The starting design is a 64-residue helical minibinder, and its target is an anti-sigma factor antagonist from Micromonosporaceae. All structures and binding effects described here are computed, and none has been measured.

Target sequence: MTLTTAVREWQLEVTATARPEGIRLRGEADIFTLPTLEIALEMLVGRANDATVDLRELTFIDVIGLRALARAAIHLRSRGRCLRLSGASRQIRRVLGLLGWAELFEFPC

Starting binder sequence: NIREYIAGRILLYFFIIVDEAEETKDKEERKILVDFLKIMHNFLKDFLSEEAYNYLSDLIKELQ

This is the structural model for those sequences.
């Protein structure tokens, strides 16, 4: 057994999706992975289409990550478009509600 | 600042622990989880509006 297989560091993988158009997040969205998330969201907002962020493979997100999503939703809304959060956990929905940010998103069934 | 960052993480963990406390059937385990929620709740006092703070307080009361 070797110790060179270090504990997997927190990281975020972002995959483009087409049906529906958007991105899928896998891993953790926090201060350490925020630059990755922000770049992906900037590209998504730049397309100026309705978009979906798929959270089904996201294992953790903190308030900083949620704020980045909220900013993207505000930018899309300013262009008459919406940001959908697919697979948002009960905890995520409760925190968004507590912060007054839930109305910025659509939560598809 | 760092204190606000920590509070943001604690807020997410608070709801994770609430869900665990709702699911546990062992009264001693629930009491331990509720005590932990009370500690987290107190830490959050300076970072939440009065309405948000009271909402979390009500959740804790429902678990007792």
């Amino acid at each position: 057994m070797t110790l060179t297989t270090a504990v997997r560091e927190w990281q975020l993988e972002v995959t483009a999706t087409a049906r529906p158009e958007g991105i899928r997040l896998r891993g953790e969205a926090d201060i350490f992975t925020l630059p990755t998330l922000e770049i992906a969201l900037e590209m998504l907002v730049g397309r100026a289409n309705d978009a979906t962020v798929d959270l089904r493979e996201l294992t953790f997100i903190d308030v900083i990550g949620l704020r980045a999503l909220a900013r993207a939703a505000i930018h899309l809304r300013s262009r008459g478009r919406c940001l959908r959060l697919s697979g948002a956990s009960r905890q995520i929905r409760r925190v968004l509600g507590l912060l007054g940010w839930a109305e910025l998103f659509e939560f598809p069934c | 600042n760092i204190r606000e960052y920590i509070a943001g993480r604690i807020l997410l963990y608070f709801f994770i622990i609430v869900d665990e406390a709702e699911e546990t059937k062992d009264k001693e385990e629930r009491k331990i989880l509720v005590d932990f929620l009370k500690i987290m709740h107190n830490f959050l006092k300076d970072f939440l509006s009065e309405e948000a703070y009271n909402y979390l307080s009500d959740l804790i009361k429902e678990l007792q």

Binder helix 1 supplies most of the interface. Near its start, Y5 lies against target I31 and I64, while R9 forms salt bridges with target loop residues D30 and D62. In the middle, binder L11, L12, Y13, F15 and I16 cover a largely nonpolar surface that includes target F60, V95 and L98. Further along, binder D19 and E22 meet the basic patch formed by target R90 and R94. From binder helix 3, A52 and Y55 rest on target L98.

Mutations are always in the binder. Each variant is built on and compared with the current lead, initially the starting design.

## Variant 1: D19->E

Binder D19, in helix 1, forms salt bridges with target R90 and R94 and a hydrogen bond with Q91. The model output for D19->E is essentially unaltered binding, so the current lead stays. Glutamate keeps the links to target R94 and Q91 but now only packs against R90. This patch of long, flexible side chains seems to accommodate either acid.

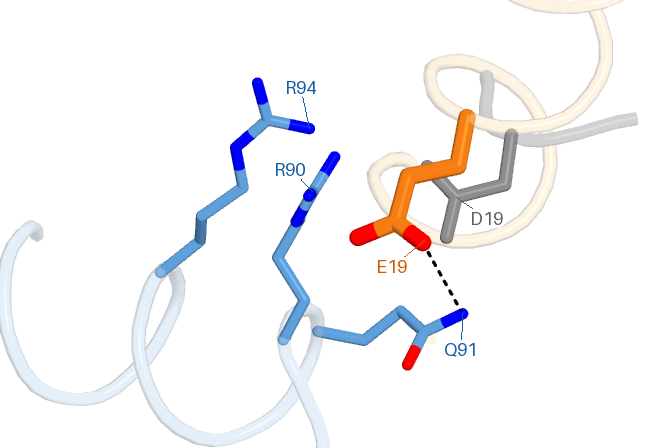
D19->E beside target R90, Q91 and R94, with the old side chain in gray, the new one in orange and target residues in blue. Dashes in these pictures mark polar contacts in a single prediction; only those that persist from model to model count as bonds in the text.

## Variant 2: Y5->I

Binder Y5, early in helix 1, rests on target I31 and I64. The predicted effect of Y5->I is favorable, and the mutation is carried forward. Isoleucine touches the same pair. Elsewhere, binder R9 trades its salt bridge with target D62 for one with E28, and binder L12 reaches target I92. A compact aliphatic side chain may fit the target isoleucines better and let the helix settle slightly differently.

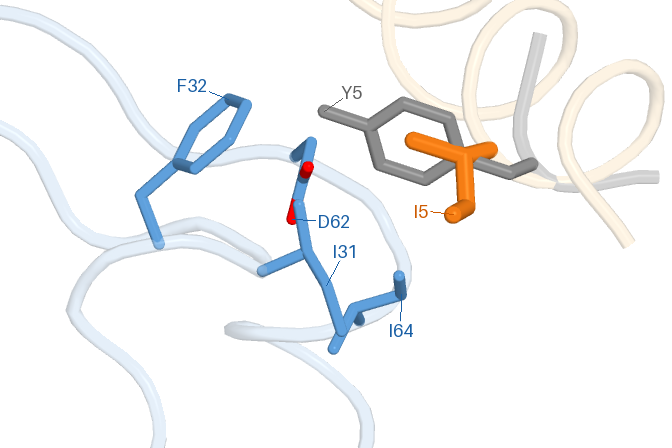
Y5->I with target I31, F32, D62 and I64.

## Variant 3: L56->F

Binder L56, in helix 3, only grazes target L98. The L56->F variant shows greatly reduced predicted binding and is dropped. The model cannot place it reliably on the target. So light a contact does not explain the loss, though a rigid ring might crowd the binder's own helices.

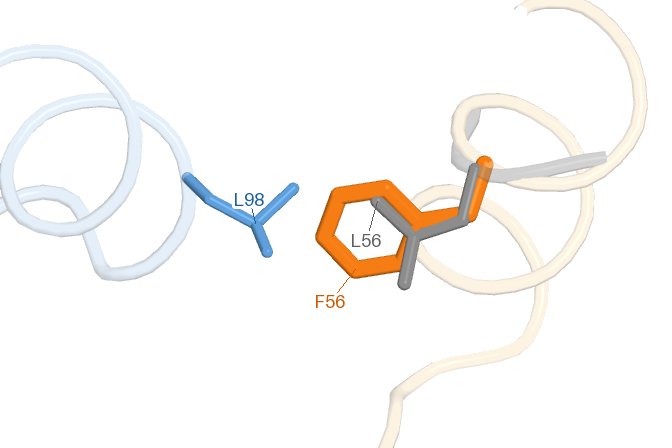
L56->F near target L98, overlaid on the earlier design's pose.

## Variant 4: G8->W and R9->L

In binder helix 1, G8 just brushes target D62 and V63. Its neighbor R9 forms salt bridges with target E28 and D30 and lies against F60 and D62. Per the model, G8->W with R9->L probably lowers affinity sharply, and neither is kept. No dependable binding pose emerges. Tryptophan may not fit where glycine leaves room, and leucine cannot pair with the acidic loop, but the two effects cannot be separated.

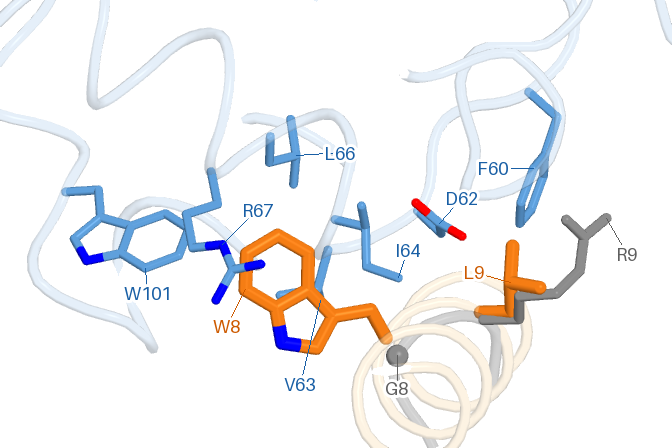
G8->W and R9->L overlaid on the earlier pose, with target F60, D62, V63, I64, L66, R67 and W101.

## Variant 5: R9->P and L12->F

Binder R9 pairs with target E28 and D30, while L12, a turn further along, nestles among target F60, D62, I92 and V95. The model output for R9->P with L12->F is severely impaired binding, so the current lead stands. The position of this variant on the target is uncertain. Proline removes the charge and tends to disrupt a helix, while phenylalanine may overfill the leucine's site. Either could be responsible.

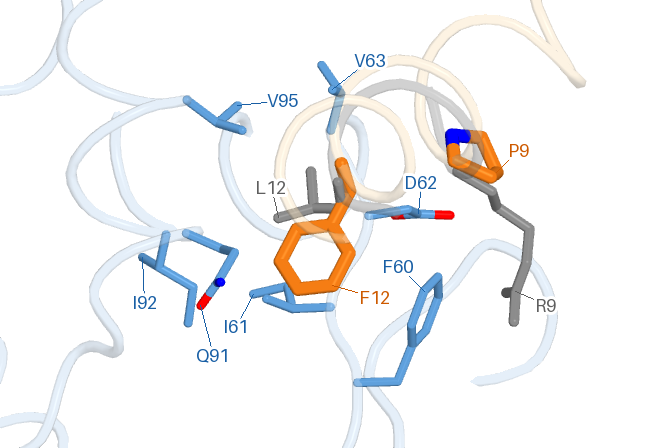
R9->P and L12->F with target F60, I61, D62, V63, Q91, I92 and V95.

## Variant 6: R9->E

This mutation changes only binder R9, the partner of target E28 and D30. R9->E is predicted to be strongly unfavorable and is discarded. The model finds no convincing complex. Glutamate would face target E28, D30 and D62 with a like charge, so both lost attraction and added repulsion probably contribute.

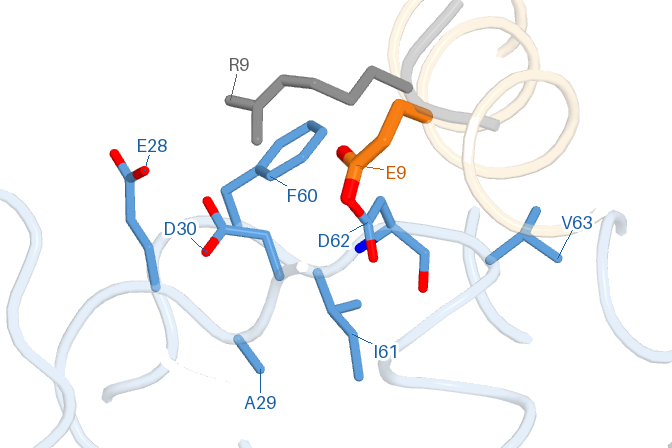
R9->E overlaid on the earlier pose, with target E28, D30, F60, D62 and neighboring residues.

## Variant 7: F15->W

Binder F15, midway along helix 1, lies across target Q91, R94, V95 and L98. The F15->W variant shows much weaker computed binding, leaving the current lead in place. Its pose is unresolved. Tryptophan is still aromatic, so the likely difficulty is fitting its larger ring system against the target helix.

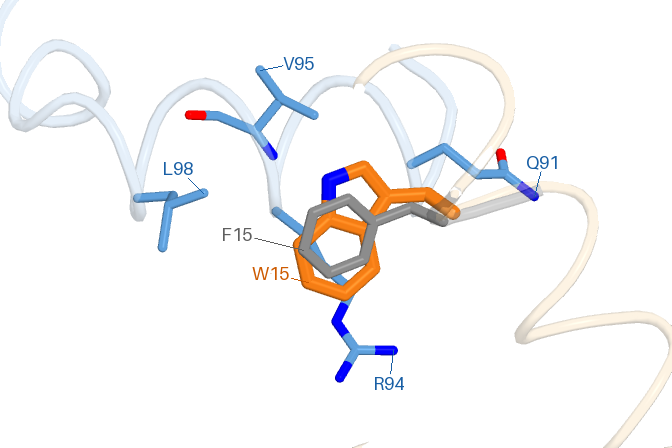
F15->W overlaid on the earlier pose, with target Q91, R94, V95 and L98.

## Variant 8: R9->H and L59->F

Binder R9 bridges to target E28 and D30, and L59 in helix 3 touches target R94. Per the model, R9->H with L59->F probably causes a large drop in affinity, and the pair is set aside. No trustworthy placement is found. Histidine is shorter than arginine and mostly neutral, which fits a need for positive charge at position 9, although the added bulk at 59 may also matter.

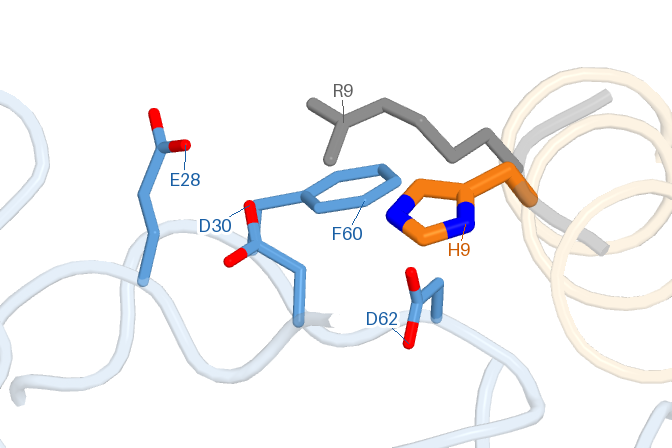
R9->H overlaid on the earlier pose, with target E28, D30, F60 and D62.

## Variant 9: D19->N and E23->D

Binder D19 engages target R90, Q91 and R94, whereas E23, a turn later in helix 1, has no consistent target contact. The model output for D19->N with E23->D is greatly improved binding, and this variant becomes the current lead.

Binder N19 hydrogen-bonds to target R90, Q91 and R94, including a backbone hydrogen bond with R90. Binder D23 gains a salt bridge with target R90. Position 19 evidently need not be charged in this setting: a neutral amide plus an acid further along may match the arginines' geometry better. Neither mutation is tested alone, so the credit is shared.

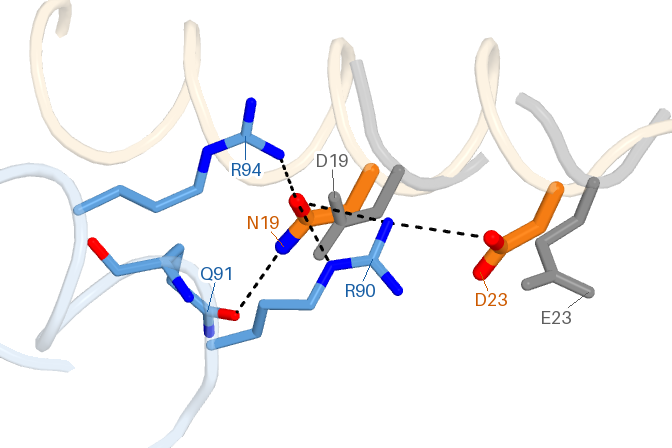
D19->N and E23->D with target R90, Q91 and R94.

## Variant 10: Y13->H and I16->Y

In binder helix 1, Y13 rests on target F60 and I16 on target Q91. Together, Y13->H and I16->Y are predicted to be highly unfavorable, and neither is retained. The model does not settle on a bound arrangement. Histidine offers target F60 a smaller, more polar ring, and tyrosine may fit poorly beside Q91, but their contributions are unknown.

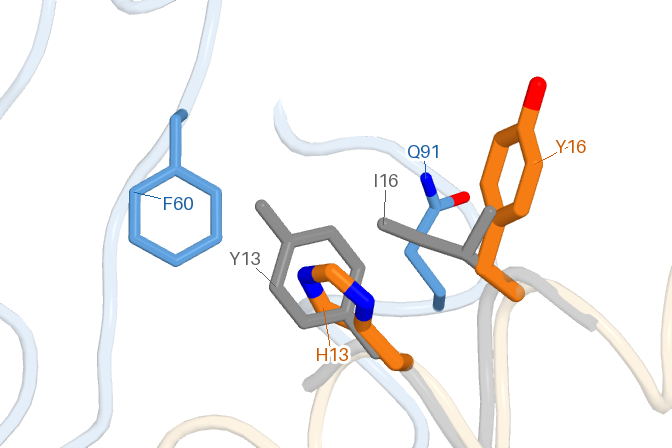
Y13->H and I16->Y with target F60 and Q91.

## Variant 11: F15->Y and A52->G

Binder F15 and helix 3 residue A52 both touch target L98, with F15 also covering Q91, R94 and V95. The variant carrying F15->Y and A52->G shows far weaker predicted binding and is dropped. It has no reliable pose. As with tryptophan, the enlarged, more polar ring may not suit position 15. Glycine also removes a methyl contact and could loosen helix 3.

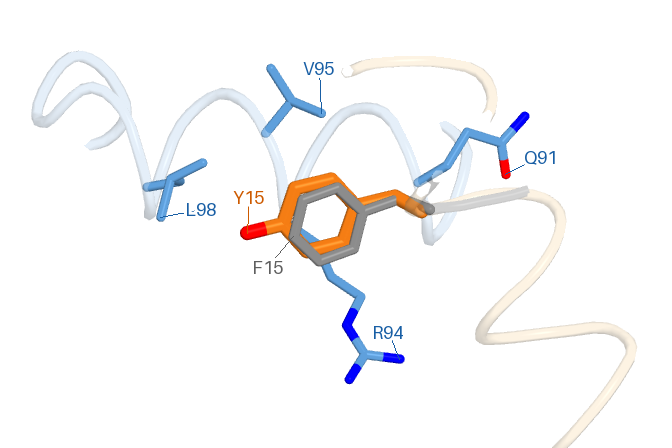
F15->Y overlaid on the earlier pose, with target Q91, R94, V95 and L98.

## Variant 12: L12->E

In the current lead, binder L12 is surrounded by target F60, D62, Q91, I92 and V95. Per the model, L12->E probably lowers affinity drastically, so leucine stays. The variant cannot be positioned with confidence. Burying a carboxylate among nonpolar side chains is likely costly, especially beside acidic target D62.

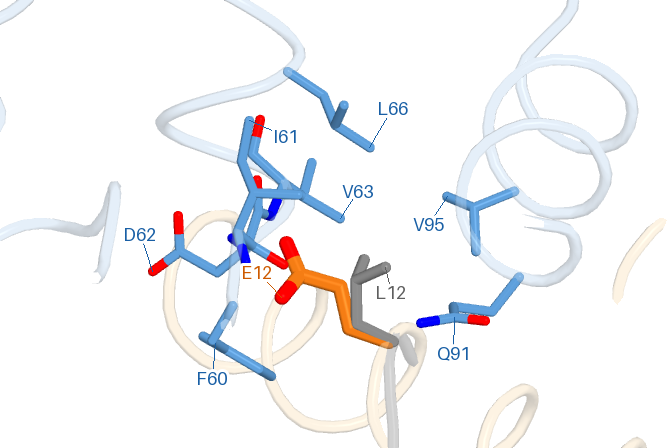
L12->E overlaid on the earlier pose, with target residues including F60, D62, Q91 and V95.

## Variant 13: I16->A

Binder I16 leans on target Q91. The model output for I16->A is heavily impaired binding, and the current lead is unchanged. Alanine still touches target Q91. Binder L12 gains contact with target L66 and a backbone hydrogen bond with Q91, while binder L11 loses target V63. These shifts do not readily explain so large a loss. The shape of isoleucine may help seat the helix in a way that neither alanine nor tyrosine reproduces.

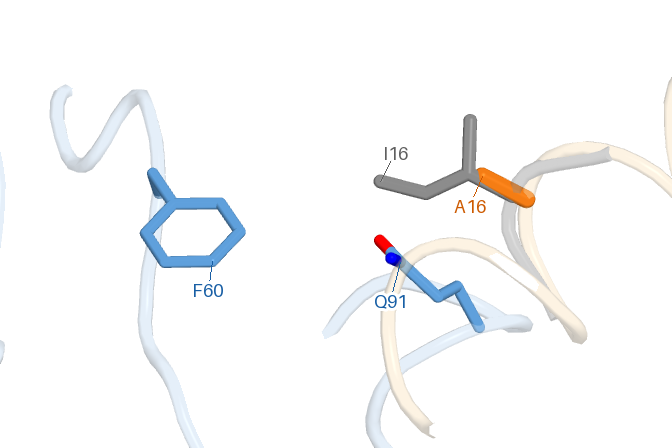
I16->A with target F60 and Q91.

## Variant 14: F15->Y and I16->Y

Binder F15 and I16 both contact target Q91, and F15 extends over R94, V95 and L98. The computed effect of F15->Y with I16->Y is very unfavorable, and the pair is discarded. The bound geometry remains uncertain. Adjacent tyrosines may crowd the target helix. Each has appeared in another poorly faring pair, but neither is tested alone.

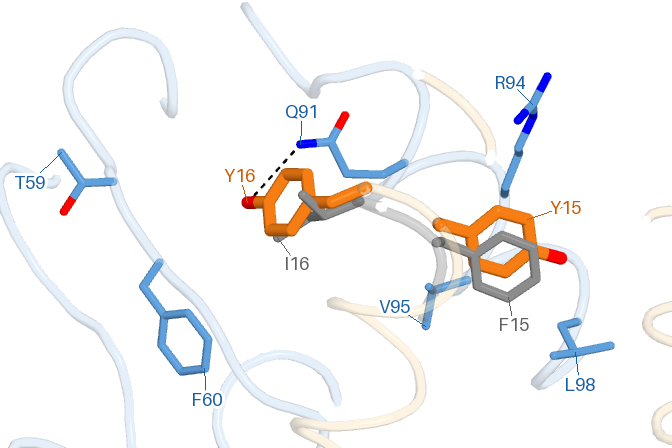
F15->Y and I16->Y with target T59, F60, Q91, R94, V95 and L98.

## Variant 15: A52->Q and N54->D

In binder helix 3, A52 touches target L98, while N54 makes no lasting target contact. The variant with A52->Q and N54->D shows improved predicted binding and takes over as the current lead. Binder Q52 still packs against target L98 and adds a hydrogen bond to its backbone, while D54 has no steady partner on the target. The new bond is a plausible source of the gain, though an indirect contribution from D54 cannot be excluded.

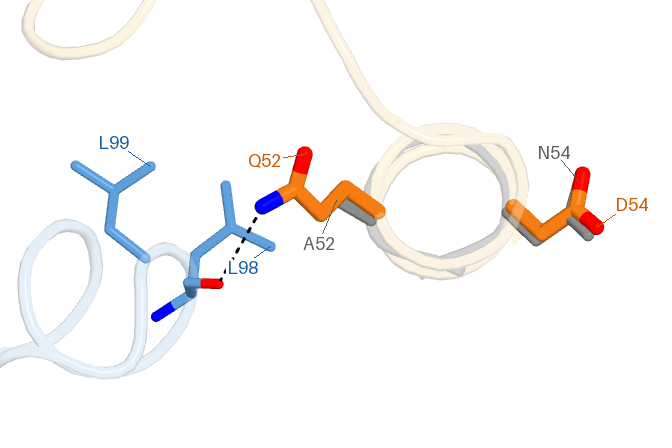
A52->Q and N54->D with target L98 and L99.

## Variant 16: L12->K and E22->D

Binder L12 sits among target F60, D62, Q91, I92 and V95, and E22 now forms salt bridges with target R90 and R94. Per the model, L12->K with E22->D probably weakens affinity greatly, so neither is adopted. No credible pose results. Lysine, like glutamate, would put a charge in a mostly nonpolar site, and the shorter acid at 22 may also struggle to reach the arginines.

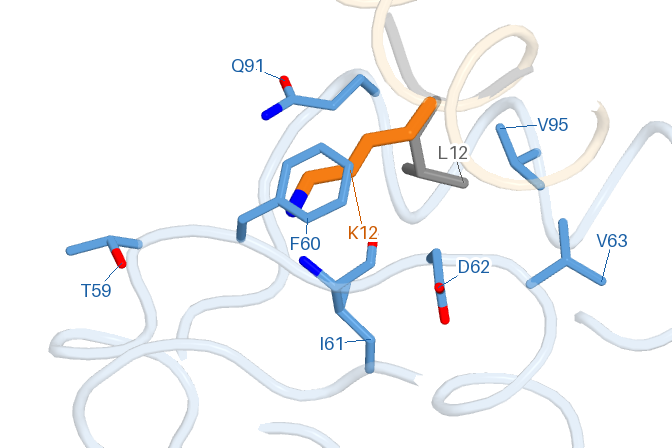
L12->K overlaid on the earlier pose, with target residues including F60, D62, Q91 and V95.

## Variant 17: N1->S and K27->P

Neither binder N1, at the chain's start, nor K27, in helix 2, holds a steady contact with the target. The model output for N1->S with K27->P is roughly unchanged binding, and the current lead is retained. The new residues also lack stable target contacts, which probably explains the indifference.

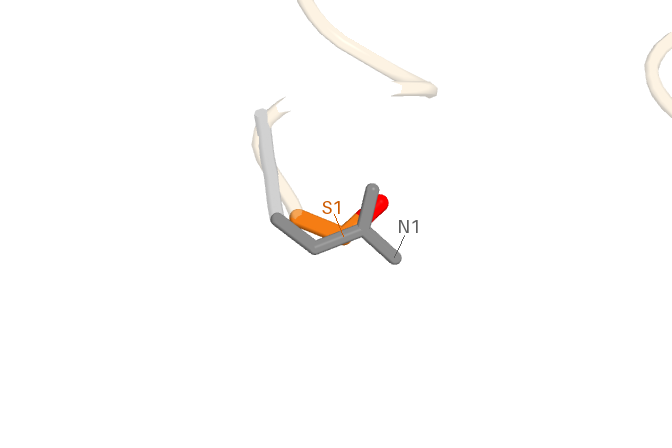
N1->S, with no target residue near enough to be drawn.

## The final design

The best design overall is variant 15, which carries Y5->I, D19->N, E23->D, A52->Q and N54->D. Its predicted binding is far better than that of the starting design, and its interface is modelled with confidence.

Final binder sequence: NIREIIAGRILLYFFIIVNEAEDTKDKEERKILVDFLKIMHNFLKDFLSEEQYDYLSDLIKELQ

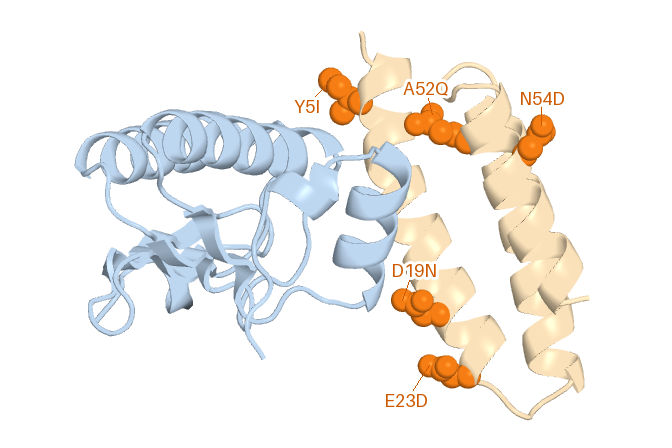
The final complex, with the target in pale blue, the binder in pale orange and side chains that differ from the start as orange spheres.

## What this target wants

The predictions favor a closely fitted nonpolar center on binder helix 1, with polar contacts on either side. The center consists of L12 between target F60, I92 and V95, F15 over target V95 and L98, and I16 against target Q91, flanked by binder L11 and Y13.

Toward the start of the helix, the model favors isoleucine over tyrosine at position 5, against target I31 and I64, and arginine at 9, facing target E28 and D30. At the other end, target R90 and R94 are best served by the combination of a hydrogen-bonding asparagine at 19 with acidic E22 and D23. On helix 3, the favored arrangement has Y55 and L56 on target L98 and Q52 bonding to its backbone, a residue tested only alongside D54.

The clearest things to avoid, according to single mutations, are an acid at binder position 9 or 12, tryptophan at 15, alanine at 16 and phenylalanine at 56. Paired mutations add less certain warnings against other replacements of R9 and L12, tryptophan at 8, and tyrosine at 15 or 16.